# Editing a minibinder against a CopG-family protein

The target was a ribbon-helix-helix protein of the CopG family from Rothia nasimurium. Its site was a largely helical surface where aromatic and leucine side chains lay among charged ones.

Target sequence: MATKKNPAMRRISFNLKEETQQELERLAKTTRIKKTELIKLMIEKNSHLASELNISARKNGQYTNYTNLFIPSEDYENLSNIANESEDESAKVGTVVRGIIEYSLWKKNFLPIF

Starting binder, 64 residues: MSIKFKDDPLGQLIHMAKTADRKEKRAIRNGDTKRAARKRAIKNELVSDVAELQQELKEMKANQ

Predicted structure:
């Protein structure tokens, strides 16, 4: 049972490009898996290589589709460490997750992502 | 190498694998065996992805 001091889940938020949002919604429809669950699966599958992705902070005007979800605190801490190691000083957990989503959706066009 | 990797998914996977290889070699030089093993595992996964993509492209070509 989670304690008041150490929440079991952490909320993350970030913005997605319109193209990424549409592709994710299309994938949710065809797989019949909720968008937030797809994101959790992408994190589970690809977070181990997130440090190898080109991760950058949000650029104005391109990242307007707000997204949020809860993830286990352990995953949050791992993603936070990756963000802190990034060359982009403004990168946060949401920035890393956005990169994982973009990589996963790019890869699915030619290789299995799950 | 140029941004043209967007139009070349095979080239992008190869680039990522080479980057992981460089990081593995750096970790070995630094005596960081845990990091070296982690980078090697990432490299091996990307090399496997390259091989799989090469096979898929070969099959698409054969079906023309």

All structures and outcomes described here were predicted by a model, and none was measured experimentally.

At the start, the binder's first helix laid P9, Q12 and L13 against target W106. Binder K23 and K39 formed salt bridges with target E52, and the second helix also reached target H48 and K107. Each round edited the working design, the best one so far.

Round 1. E52W put a tryptophan into the binder's second helix, replacing a glutamate that rested on target L111. Predicted affinity decreased, and the edit was dropped. The tryptophan found no lasting partner, so it probably gave up a contact without burying its ring in return.

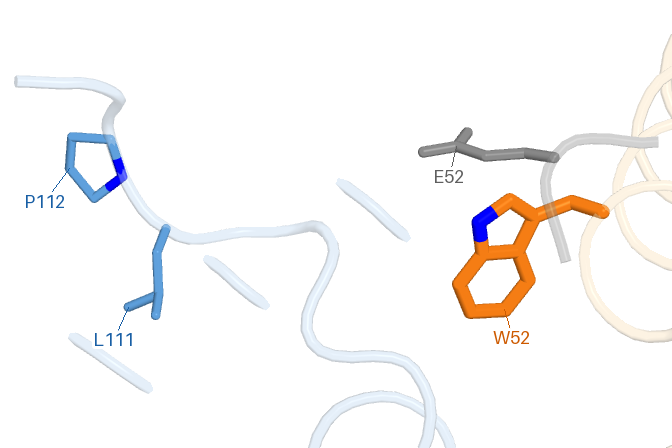
Binder edit E52W near target L111 and P112, with the old side chain gray, the new one orange and target residues blue. Here and below, any dashes link polar atoms that lie close in one sampled model; the text goes by what most predictions agree on, which may be fewer bonds.

Round 2. D49E and E52I changed the second helix, where both old residues touched target L111 and the aspartate also paired with target K107. This was a poorer predicted binder and was set aside. The pose shifted: binder E49 kept the salt bridge, but neither position held target L111. That loss may have mattered, though the edits could not be judged separately.

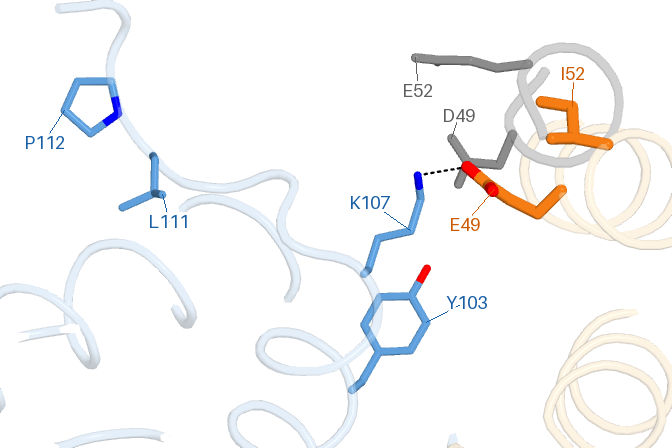
Binder edits D49E and E52I with target Y103, K107, L111 and P112.

Round 3. E56M replaced a second-helix glutamate that had no regular contact with the target. Predicted affinity decreased sharply, so the glutamate stayed. Methionine made no stable contact either, leaving the result unexplained.

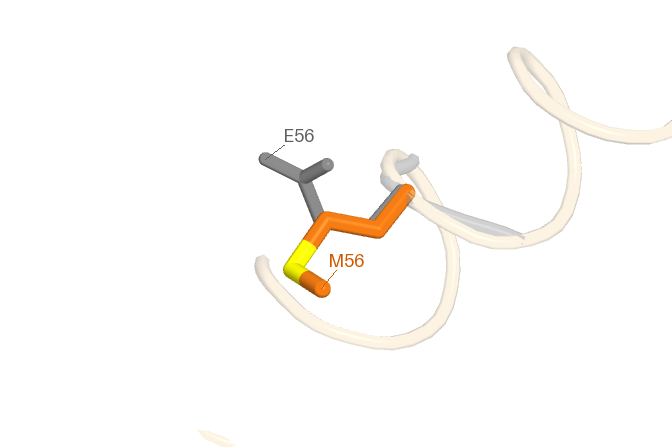
Binder edit E56M, with the old binder overlaid on the new pose and no target residue near enough to draw.

Round 4. L53F enlarged a second-helix leucine that only grazed target F110 and L111. The variant, a poorer predicted binder, was discarded. The phenylalanine did reach target W106, but its rigid ring may have fitted awkwardly there.

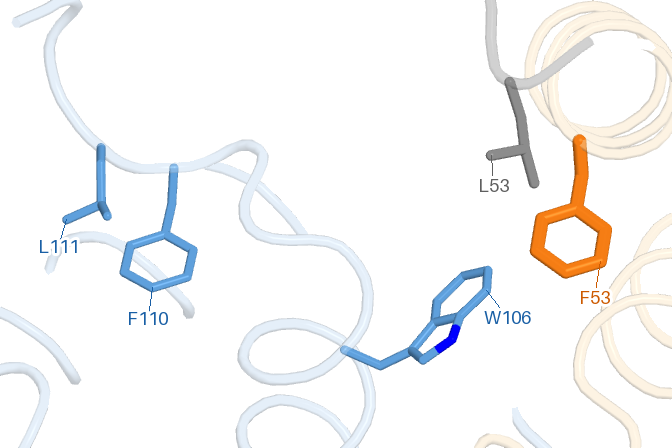
Binder edit L53F with target W106, F110 and L111.

Round 5. P9L replaced a first-helix proline lying against target W106 and F110, while Q54E changed a second-helix glutamine with no steady partner. Predicted affinity increased greatly, and both edits entered the working design. Binder L9 lay on target W106, and a shifted pose brought binder M1 against target E23, L105 and W106. Leucine offers a larger nonpolar surface and the backbone NH that proline lacks, which may have helped reseat the helix. Binder E54 touched nothing consistently, but a contribution from it could not be excluded.

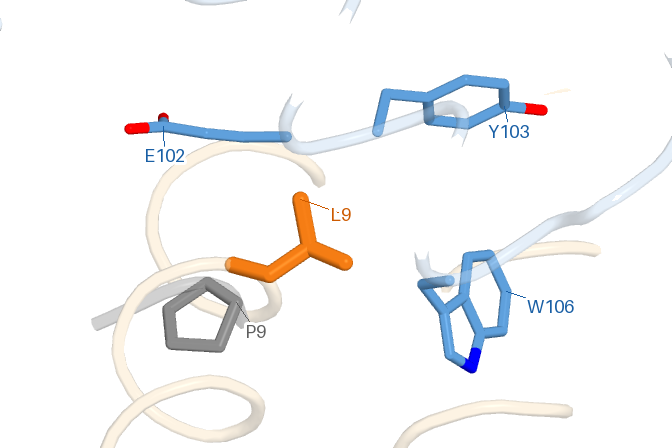
Binder edit P9L with target E102, Y103 and W106, the old binder overlaid on the new pose.

Round 6. H15K exchanged a first-helix histidine that leaned on target N54. Predicted affinity was essentially unchanged, and histidine was retained. Lysine leaned on the same residue, suggesting that this contact did not need a ring.

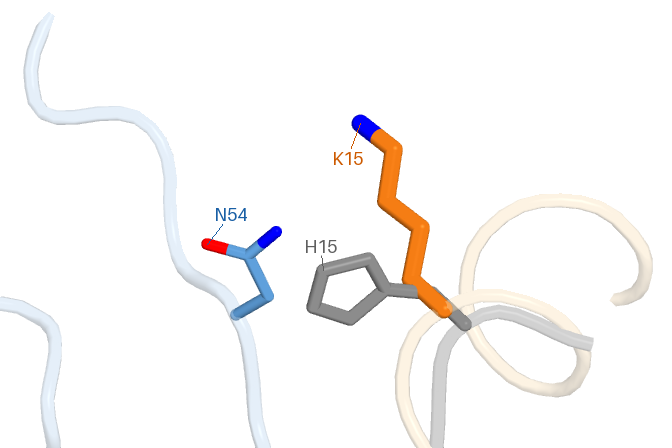
Binder edit H15K beside target N54.

Round 7. L9S and E52R altered one residue in each binder helix. Both had touched target W106, and the glutamate had also paired with target K107. The result was a poorer predicted binder, and neither edit was kept. Serine lost touch with the target, whereas arginine stayed on W106 and traded the salt bridge for a hydrogen bond to the K107 backbone. Lost nonpolar packing was a plausible cause, though the charge reversal could have contributed.

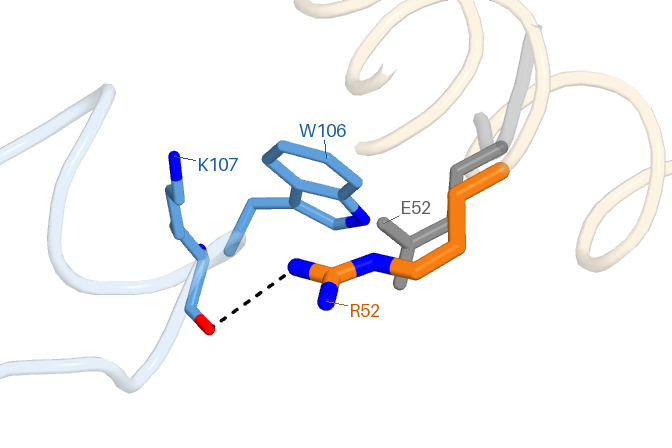
Binder edit E52R with target W106 and K107.

Round 8. T19N replaced a first-helix threonine that sat against target E52. This made a better predicted binder, which became the working design. Asparagine kept the packing and added a hydrogen bond to that glutamate's backbone, while binder Q12 settled against target N54. The amide's longer reach probably allowed a bond that threonine's hydroxyl had not made.

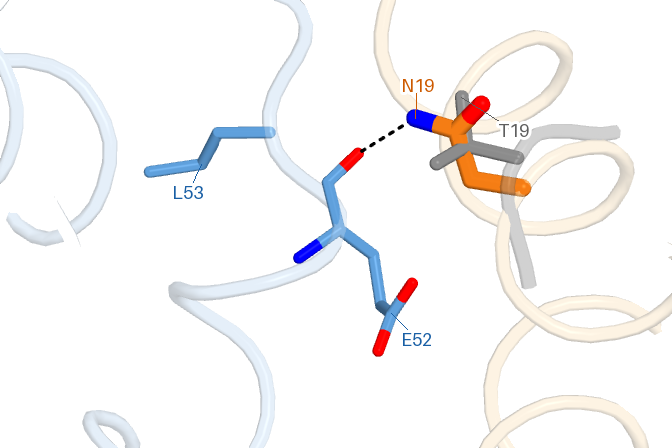
Binder edit T19N with target E52 and L53.

Round 9. L9P and E54Q restored two starting residues. Binder L9 had been lying against target Y103 and W106, while binder E54 had no stable contact. A large decrease in predicted affinity followed, and the reversal was rejected. Proline still touched target W106, but the pose moved and binder M1 lost its hold. This mirrored round 5, supporting a link between these paired edits and the seating of the binder's N-terminus.

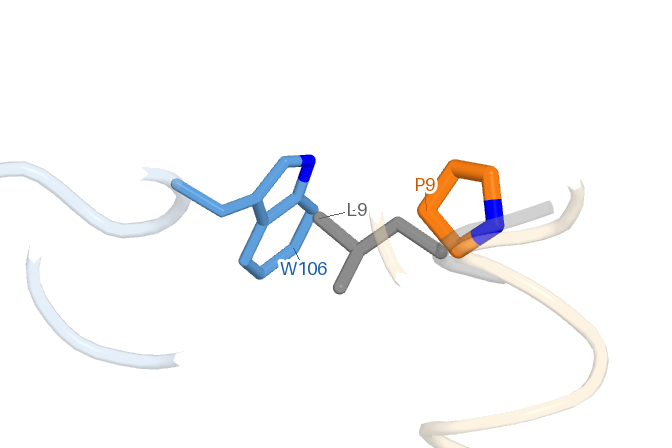
Binder edit L9P with target W106, the old binder overlaid on the new pose.

Round 10. F5N and L13F changed the first helix, where F5 covered target E19, T20 and E102, and L13 met target Y103 and W106. Predicted affinity decreased, so both were dropped. Binder N5 held only target E19, adding a hydrogen bond, and F13 kept the leucine's partners. Nearby, binder M1, L9 and Q12 each lost some packing, so either the polar amide or the bulkier ring may have unsettled its neighbours.

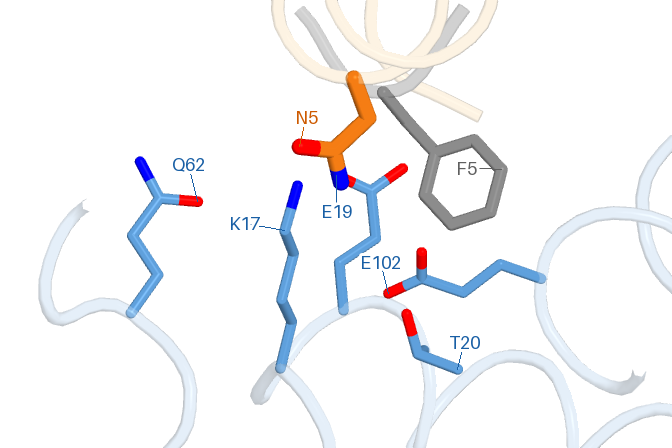
Binder edit F5N with target K17, E19, T20 and E102.

Round 11. N19D changed the first-helix asparagine bonded to the backbone of target E52, and L53S shortened a second-helix leucine touching target W106. The pair gave a far poorer predicted binder and was discarded. Aspartate lost the hydrogen bond and placed a negative charge near target E52 and E87, making repulsion a likely factor. Serine still touched target W106, but its smaller, polar side chain may have added to the cost.

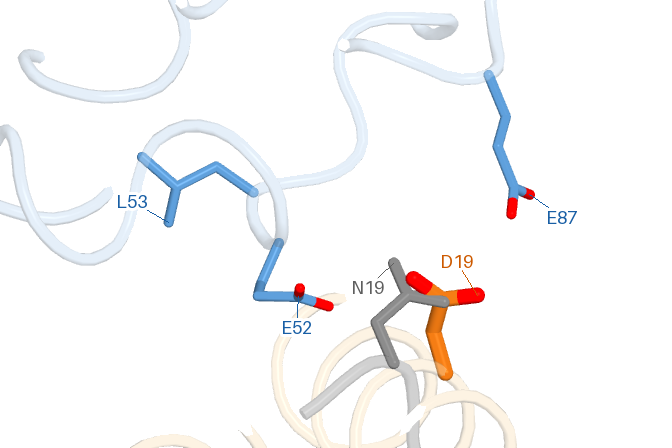
Binder edit N19D with target E52, L53 and E87.

Round 12. E45R reversed the charge of a second-helix residue hydrogen-bonded to target H48. With predicted affinity about level, the working design stood. Arginine bonded to target Y103 instead, apparently an even trade.

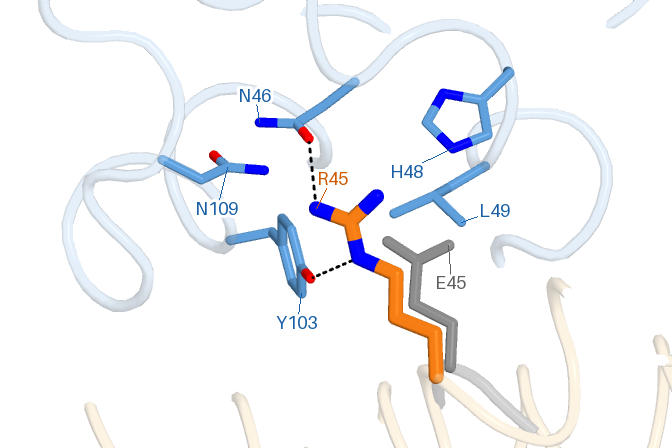
Binder edit E45R with target H48, L49 and Y103.

Round 13. F5H put a smaller, more polar ring where the first-helix phenylalanine spanned target E19, T20 and E102. It was a poorer predicted binder and was not kept. Of those partners, histidine retained only E19. Binder Q12 also lost its packing on target L53 and its bond to the backbone of target N54, suggesting a disturbance along the helix.

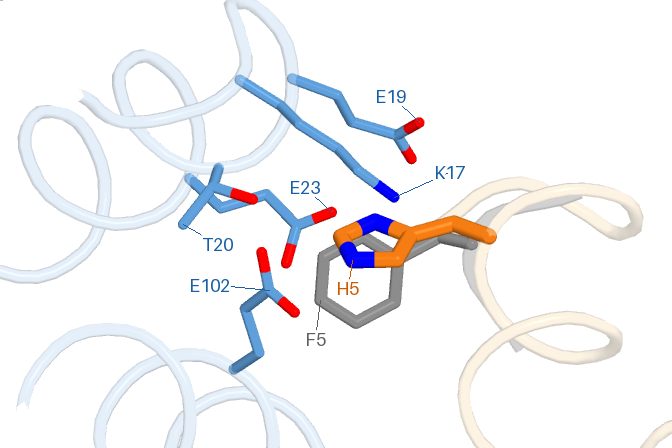
Binder edit F5H with target E19, T20, E23 and E102.

Round 14. F5I and N19L replaced that same phenylalanine and the asparagine bonded to target E52. Predicted affinity decreased, and neither edit was carried forward. Isoleucine merely brushed target E19, and leucine rested on target E52 without a hydrogen bond. Binder Q12 loosened as in round 13. Either edit could have been responsible.

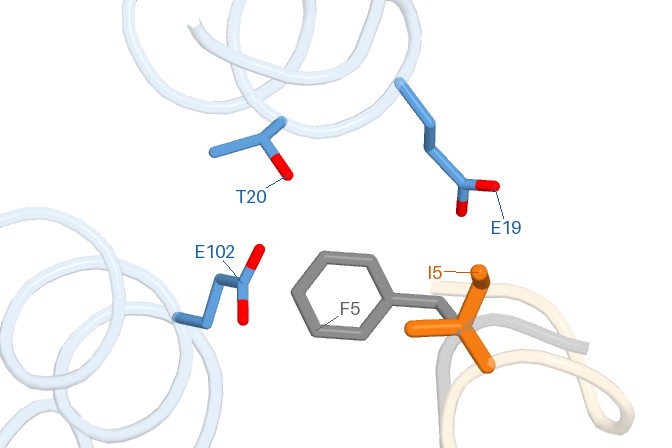
Binder edit F5I with target E19, T20 and E102.

Round 15. D49N neutralized a second-helix aspartate that touched target W106, hydrogen-bonded to target Y103 and formed a salt bridge with target K107. Predicted affinity held steady, and aspartate remained. Asparagine preserved the contacts with both aromatic residues and hydrogen-bonded to the lysine, so polar fit seemed to matter more than charge.

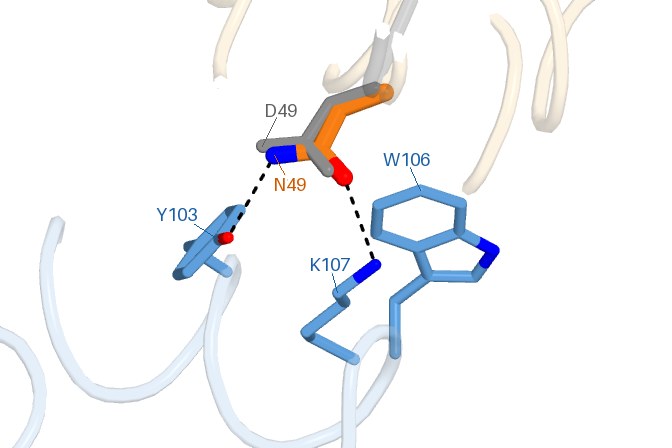
Binder edit D49N with target Y103, W106 and K107.

Round 16. F5L substituted leucine for the first-helix ring lying over target E19, T20 and E102. The variant was a comparable predicted binder and was not adopted. Leucine touched only target E19, as histidine had, so losing the other partners could not alone explain round 13. Here binder Q12 kept its contacts, perhaps because a nonpolar, helix-friendly residue preserved the helix's placement. A new salt bridge from binder R26 to target E87 may also have compensated.

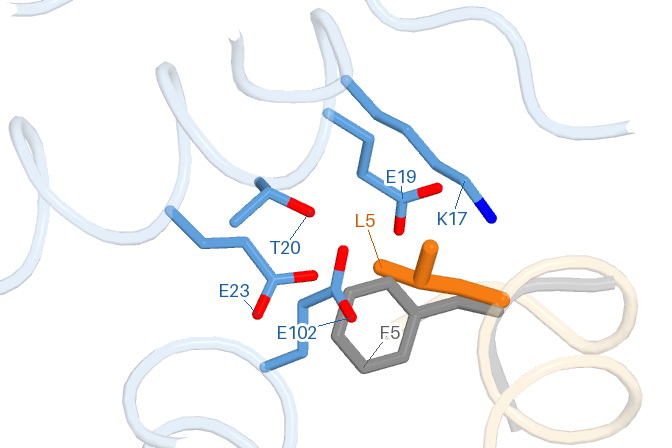
Binder edit F5L with target E19, T20, E23 and E102.

Round 17. E52M replaced the second-helix glutamate that lay on target W106 and paired with target K107. Predicted affinity hardly moved, leaving the working design as it was. Methionine kept the tryptophan contact, suggesting that the salt bridge was dispensable or offset by nonpolar packing.

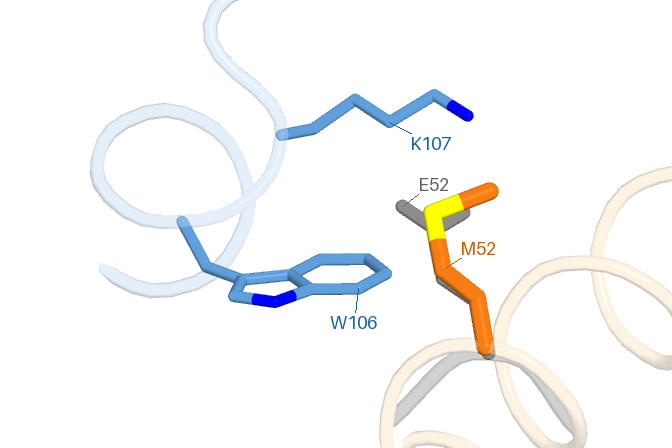
Binder edit E52M with target W106 and K107.

The best design overall came from round 8. It carried P9L, T19N and Q54E, had a confidently modelled interface and was a far better predicted binder than the start.

Final sequence: MSIKFKDDLLGQLIHMAKNADRKEKRAIRNGDTKRAARKRAIKNELVSDVAELEQELKEMKANQ

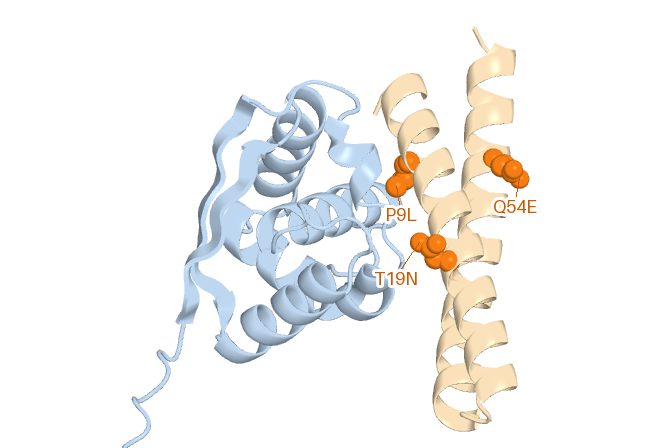
The final complex, with the target pale blue, the binder pale orange and side chains that differ from the start as orange spheres.

Taken together, the predictions favored a binder that surrounded target W106 and Y103 with nonpolar side chains. Binder L9 and L13 met both rings, and binder M1 and L53 joined them on the tryptophan. At binder position 5, phenylalanine or leucine served. Around target E52, the favored arrangement was a neutral hydrogen-bonding amide at binder position 19, alongside the positive K23 and K39, which were never edited. Binder positions 15, 45, 49 and 52 each tolerated a substitute that kept or replaced its contact.

The predictions disfavored the single binder edits F5H and, in the starting pose, E52W, L53F and especially E56M. They also went against proline or serine at binder position 9 and aspartate or leucine at position 19, although those were only seen in paired edits.